# Mutational analysis of a minibinder designed against OmpK

The target was the outer membrane protein OmpK from Pseudomonas sp.

Target sequence: MKLKHLPHCIALSAGLFAGQQALADDLLLWQDNSLTYLYGDNFQRLNFNAEEQPSQTTFTFEHASGWAWGDVFYFLDYVRADNVQSRGSFANGSFEQDDKNSFYYMEFSPRISLSWLTGQDLSAGPLKDVKAAFTYEKGEGGPGTENYLYGLGFDWDVPGFAYLKTNLYRVKINNQVFFADQNSNGYATQLTVAGAYPFAIGEQDFVVDGYIDWRSPSD

Starting binder sequence: MKRYPRRHRDAEVLEELIEAIREDPDDYSAASVIIEEPGTIRLATLIASPDGIIFSEATLRRLN

Structure prediction before any mutation:
């Protein structure tokens, strides 16, 4: 494992509201929305042939909600690079750098409870529910990204975890730009694990939360 | 109420990780980025191999 140079980042986060919108229809159980500002400098940009991209600003909107019928998660990153580069791009294959200093990336991930849909209790031991899981991945501002994910989600009740979720997806790759000089079409498999673990040290309360995405090579 | 973690696929983080992997063409390559915010530390990791790609982000947050 190699440890790389860390960018210098300043990040500001603001929660828009954590809604108790258990309103007239009682379907919404909880929600959380946030807008985050992230600024950094001394970044190196992939495949731009620019000698340096010294600063970058990111705005992130994020939404998560729980419903009687399932759950919804989505986010949108909007990124601008605040950098001036040489305009000799045609010869270098970096033509779009001067005209495209912004891009976005988003994911939309709804899941439908199969216990709710079928009226059957699908729990078993630590398994609390089985869900139909979907994710749409989309990005623009460079070569682009667009993928469709579908499969099964599993919610787990594990001591110590505030939540623990695993999703097993089939991935339909329509455009996947980050890992080659070519866009691949095809299919892959992805396992996603997400969870949160709250803990305390003395009177200080902490939480560790995060996710792991493992995506296979395309078939 | 349970909450999903914040997911951040910042291009700067992903670009740093991709460049680190391209500089080392061995079978397994890994790179990590630490992002420090008030009351929060985030760690993003990318591992690339012939068996696929792992992307992970973890956040340690102080609540009080």
């Amino acid at each position: 494992m190699k440890l790389k140079h860390l960018p210098h980042c300043i990040a500001l986060s603001a929660g828009l509201f954590a809604g108790q919108q258990a309103l007239a229809d009682d379907l919404l159980l909880w929600q959380d929305n946030s807008l985050t500002y992230l600024y950094g400098d001394n970044f190196q940009r992939l495949n731009f042939n620019a000698e340096e991209q010294p600063s970058q600003t990111t705005f992130t909107f994020e939404h998560a909600s729980g419903w009687a019928w399932g759950d919804v998660f989505y986010f949108l990153d909007y990124v601008r690079a605040d950098n001036v580069q040489s305009r000799g791009s045609f010869a270098n294959g970096s033509f779009e750098q001067d005209d495209k200093n912004s891009f976005y990336y988003m994911e939309f991930s709804p899941r439908i409870s199969l216990s709710w849909l079928t009226g059957q209790d699908l729990s078993a031991g630590p398994l609390k529910d089985v869900k139909a899981a979907f994710t749409y991945e989309k990005g623009e501002g460079g070569p682009g990204t667009e993928n469709y994910l579908y499969g099964l989600g599993f919610d787990w009740d594990v001591p110590g975890f505030a939540y623990l979720k695993t999703n097993l997806y089939r991935v339909k790759i329509n455009n996947q730009v980050f890992f080659a000089d070519q866009n691949s079409n095809g299919y892959a498999t992805q396992l996603t694990v997400a969870g949160a673990y709250p803990f305390a040290i003395g009177e200080q309360d902490f939480v560790v939360d995060g996710y792991i995405d493992w995506r296979s090579p395309s078939d | 109420m349970k909450r999903y973690p914040r997911r951040h696929r910042d291009a700067e983080v992903l670009e740093e990780l991709i460049e680190a992997i391209r500089e080392d063409p061995d079978d397994y390559s890994a790179a990590s980025v630490i992002i420090e915010e008030p009351g929060t530390i985030r760690l993003a990791t990318l591992i690339a191999s012939p068996d696929g790609i792992i992307f992970s982000e973890a956040t340690l947050r102080r609540l009080n």

All structures and outcomes below were predicted computationally, and none was tested in the laboratory.

## Round 1: K2→E/F55→Y

The binder mutations K2→E/F55→Y were together predicted to be neutral, so the starting design remained the parent. Loop residue K2 had only grazed target W30, A162 and Y163, and glutamate found no stable partner. In the binder's third strand, Y55 kept the packing of F55 against target Y211 and its main-chain hydrogen bonding to D213, as might be expected of a similar aromatic ring. The binder shifted on the target, losing some contacts of its N-terminal loop.

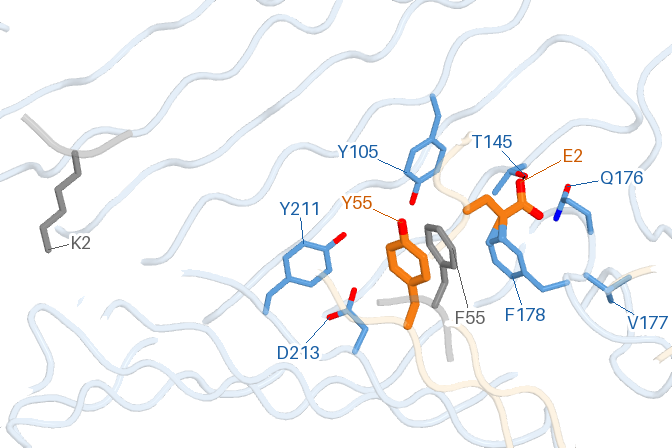
K2→E/F55→Y with the parent overlaid on the new pose, showing old side chains in gray, new ones in orange and target residues, including Y211 and D213, in blue. Dashes in these pictures mark polar contacts in a single prediction; some don't hold up in repeat predictions, and the text doesn't count them.

## Round 2: Y4→N/R6→Y

Y4→N/R6→Y scored level with the parent and was not kept. In the binder's N-terminal loop, Y4 had rested against target A64, F73 and K165 and hydrogen-bonded to D71 and K165, while R6 had hydrogen-bonded to target S34 and T36. Neither replacement held a lasting contact, and in the shifted pose binder R7 lost its salt bridges to target E107 and D213. That so much could be lost without penalty suggested that these loop interactions contributed little.

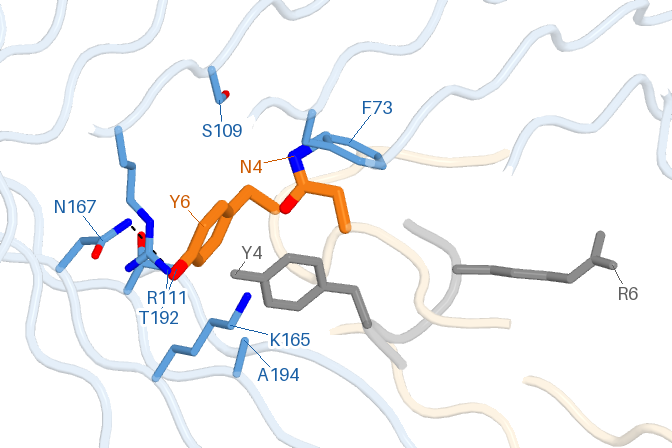
Y4→N/R6→Y with target F73, R111 and K165, the parent overlaid on the new pose.

## Round 3: L60→I

The mutation L60→I was predicted to be neutral and was set aside. From the third strand, leucine had reached a hydrophobic patch formed by target F199, F206 and V208. Isoleucine, which branches closer to the backbone, contacted only V208. Its preference for β-strands may have offset the reduced packing.

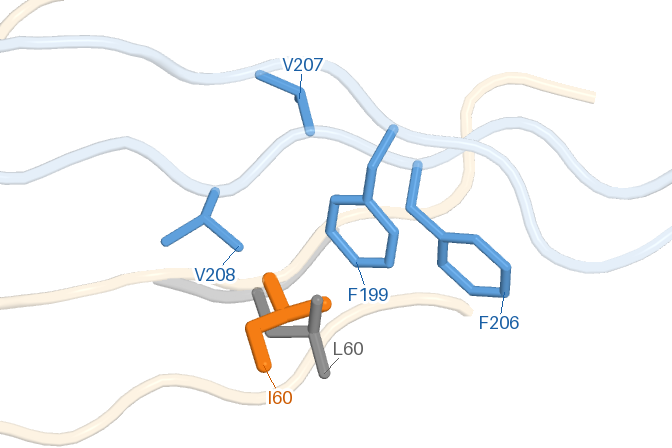
L60→I beside target F199, F206 and V208.

## Round 4: P5→S/E16→F

With P5→S/E16→F, the design scored about the same as the parent, which was retained. Binder P5 had lain against target Y163 and G210, whereas serine only brushed Y211. In the binder's helix, E16 had lacked a stable partner, and phenylalanine gained hydrophobic contact with target L46. The pose shifted, and the gain and loss may have cancelled or each been unimportant.

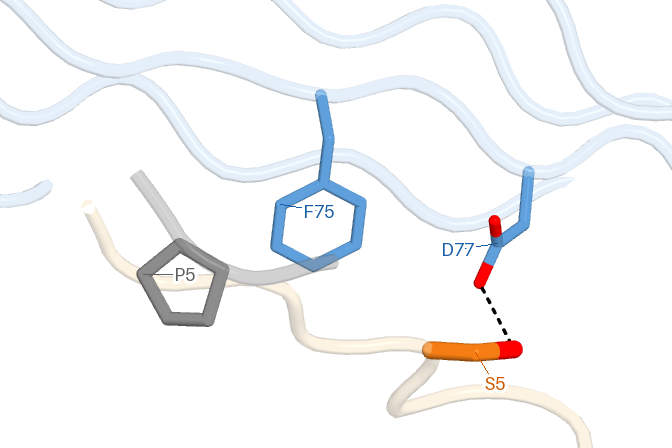
P5→S with target F75 and D77, the parent superimposed on the new pose.

## Round 5: R6→Q

R6→Q was neutral in the prediction and was not carried forward. The shorter, uncharged glutamine kept neither the hydrogen bonds to target S34 and T36 nor the contact with E62, and the binder moved. As in round 2, arginine appeared dispensable at this loop position.

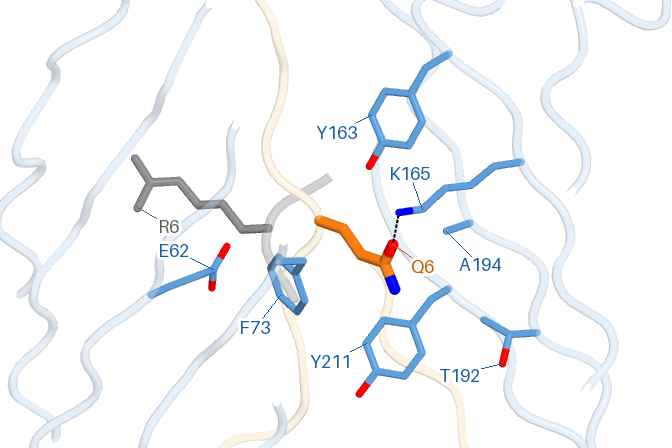
R6→Q with target E62, F73 and Y163, the parent overlaid on the new pose.

## Round 6: E12→R/E19→R

The helix charge reversals E12→R/E19→R scored on a par with the parent and were dropped. Binder E12 had contacted target F43 and hydrogen-bonded to Q56. In the altered pose R12 had no consistent partner, and R19 made only glancing contact with target L46. Neither glutamate seemed essential in this background.

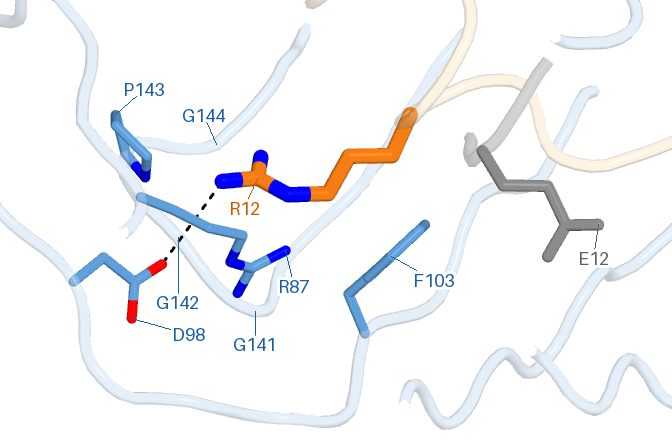
E12→R with target R87, D98 and F103, the parent superimposed on the new pose.

## Round 7: E16→A/G52→P

E16→A/G52→P scored far below the parent and was rejected. Binder position 16 had no stable target contact before or after. G52, in the loop leading into the third strand, had lightly touched target W214 through P217. Proline pressed against W214, while hydrogen bonds from the binder's D51 backbone to target W214 and from binder S56 to the target Y211 backbone were lost. The rigid proline plausibly distorted the entry to the strand, although this round did not separate the two mutations.

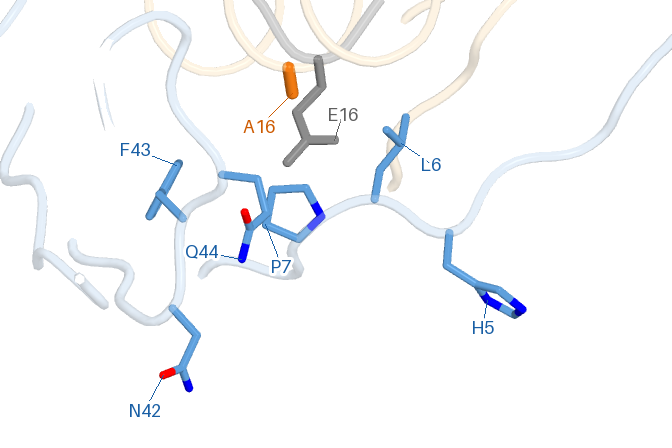
E16→A with target N42, F43 and Q44.

## Round 8: R62→K

R62→K was predicted to be neutral, leaving the parent unchanged. At the end of the third strand, lysine lay against target Q204 and F206 just as arginine had, suggesting that either long, basic side chain could serve. Binder N64 gained hydrogen bonds to target Q204, while some N-terminal loop contacts disappeared.

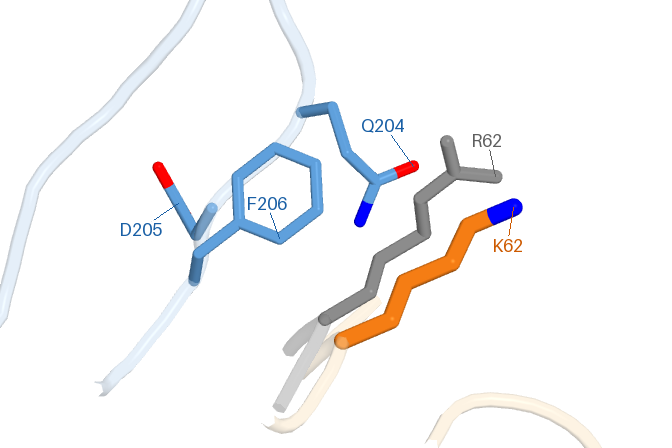
R62→K beside target Q204, D205 and F206.

## Round 9: E15→R/A48→R

E15→R/A48→R scored above the parent and replaced it. In the binder's second strand, A48 had made no persistent contact, but the longer arginine packed against target F179 and formed a salt bridge with D181. That target loop thus suited both the aliphatic stem and the charged tip of arginine.

In the helix, E15 had formed a salt bridge with target R45. R15 instead lay against target F103, close to the like charge of R87. The pose shifted, bringing binder Y4 onto target A162 and V207 and binder H8 onto target F75. The R48 contacts offered the simpler explanation for the gain, but neither mutation was tested alone.

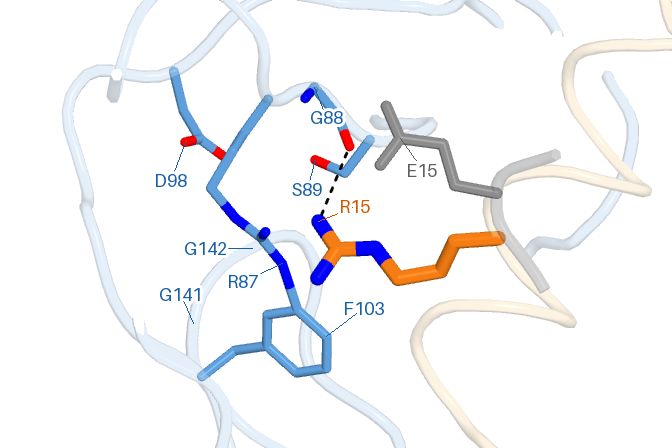
E15→R with target R87, D98 and F103.

## Round 10: H8→P

On the parent now carrying R15 and R48, H8→P was predicted to be neutral and was not adopted. Histidine, in the loop preceding the helix, had contacted target F73 and F75, whereas proline contacted T60. Binder R9 picked up packing against target F75, possibly compensating, although it lost a salt bridge to target E137.

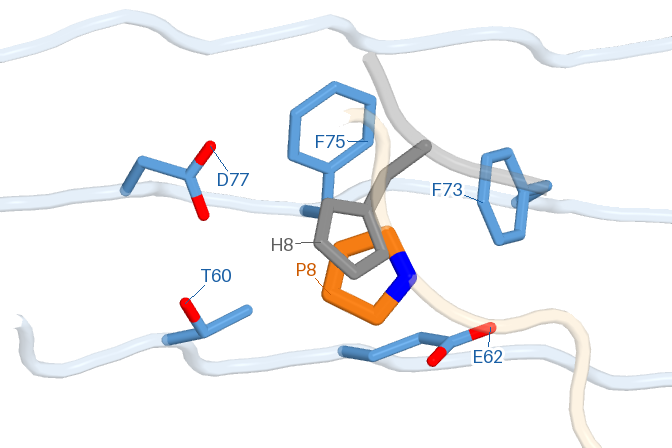
H8→P with target T60, F73 and F75.

## Round 11: E16→N

E16→N scored much like the parent, which stayed in place. In the pose adopted in round 9, binder E16 formed a salt bridge with target R45. Uncharged asparagine gave this up and rested against target L46, so the ion pair appeared replaceable.

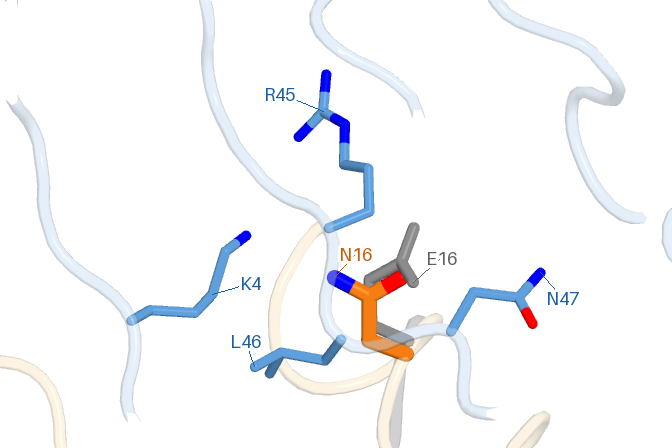
E16→N beside target R45, L46 and N47.

## Round 12: L14→R

L14→R was predicted to be beneficial and was carried forward with R15 and R48. From the helix, leucine had only skimmed target F178. Arginine formed a salt bridge with target D213, whose backbone already paired with binder F55. The gain belonged to this single mutation and probably reflected a long, basic side chain tying the helix to an acidic site on the paired target strand. It came despite binder R9 losing its contacts with target Y105 and E137.

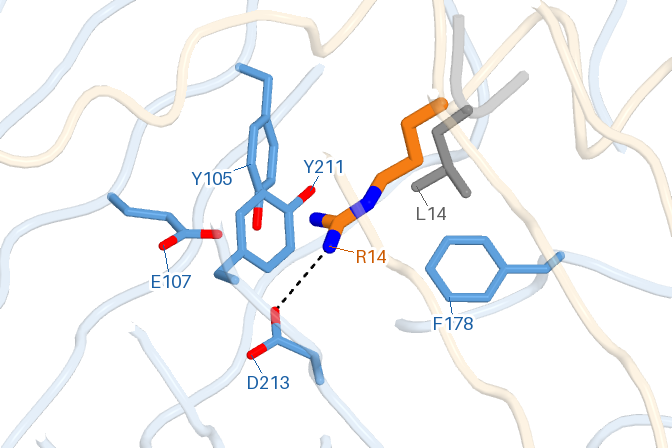
L14→R with target Y105, E107, F178 and D213.

## Round 13: D51→A/F55→Y

The pair D51→A/F55→Y scored level with the new parent and was not kept. Binder position 51 hydrogen-bonded to target W214 through its backbone, and alanine preserved that bond. Y55 maintained main-chain pairing with target D213 and added packing against Y211, while binder S56 lost its hydrogen bond to the backbone of that tyrosine. As in round 1, a variant containing Y55 brought no net change.

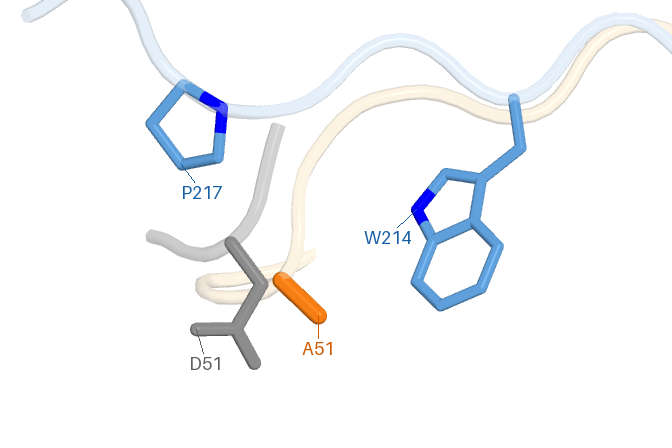
D51→A beside target W214 and P217.

## Round 14: P5→F

A neutral outcome was predicted for P5→F, and the parent was retained. Phenylalanine kept the contact of proline with target D32 and extended to E62. These acidic residues offer little hydrophobic surface to an aromatic ring, which may explain why the added contact did not help.

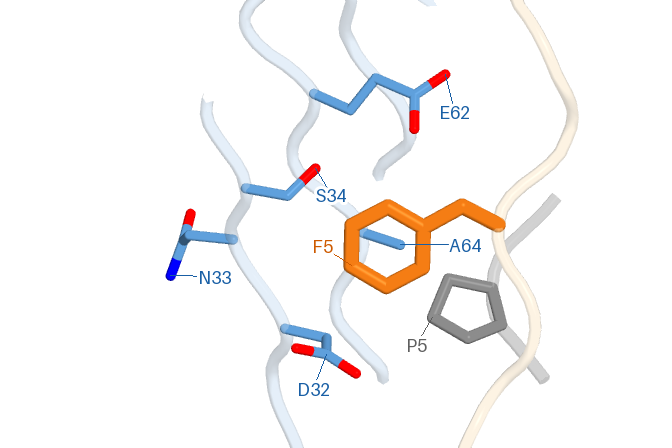
P5→F with target D32, S34 and E62.

## Round 15: G52→I

G52→I was predicted to be strongly deleterious and was discarded. Like proline in round 7, isoleucine packed against target W214 where glycine had made only light contact. The effects reached the helix, where binder E12 and E16 lost their salt bridges to target R45 and binder I21 lost contact with target F179. A change at position 52 was therefore sufficient for a large penalty. Both replacements were consistent with a need for the small size or backbone flexibility of glycine.

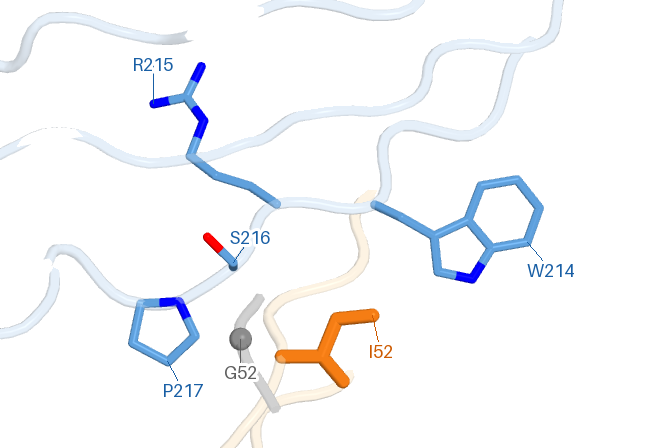
G52→I beside target W214, R215, S216 and P217.

## Final design and target preferences

The best design, from round 12, carried L14→R/E15→R/A48→R. It scored far above the starting design, and its interface was predicted with confidence.

Final binder sequence: MKRYPRRHRDAEVRRELIEAIREDPDDYSAASVIIEEPGTIRLATLIRSPDGIIFSEATLRRLN

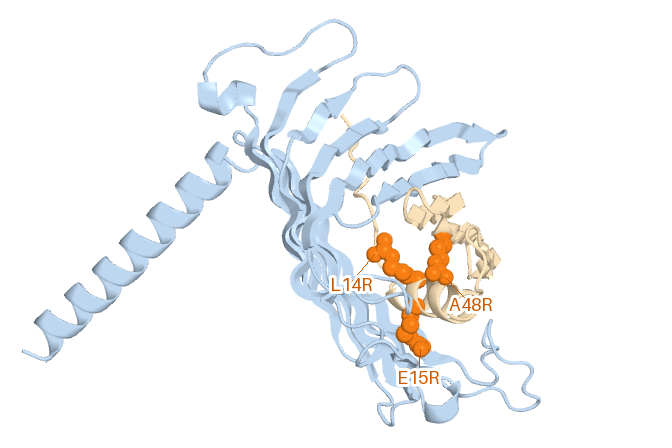
The final complex, with the target in pale blue, the binder in pale orange and the side chains of L14→R/E15→R/A48→R as orange spheres.

The modelled interface rested on an extended binder segment, residues 53 to 63, whose backbone paired with target D205 to R215. Along it, hydrophobic binder side chains met hydrophobic partners on the target: I53 with F179, I54 with W214, and L60 with F199, F206 and V208. Conservative changes at binder positions 55, 60 and 62 were tolerated without benefit.

Beyond this strand, the predictions favored long, basic side chains within reach of particular target aspartates. The clearest case was binder R14 opposite target D213. Binder R48, against target F179 and D181, was favored jointly with R15, against target F103. Positive charge alone did not appear sufficient, since arginines at binder positions 12 and 19 were together neutral.

The binder's N-terminal loop and position 16 tolerated varied side chains, with contacts coming and going to little effect. By contrast, the predictions strongly favored keeping glycine at binder position 52, beside target W214, and avoiding a bulky or rigid residue at this entry to the paired strand.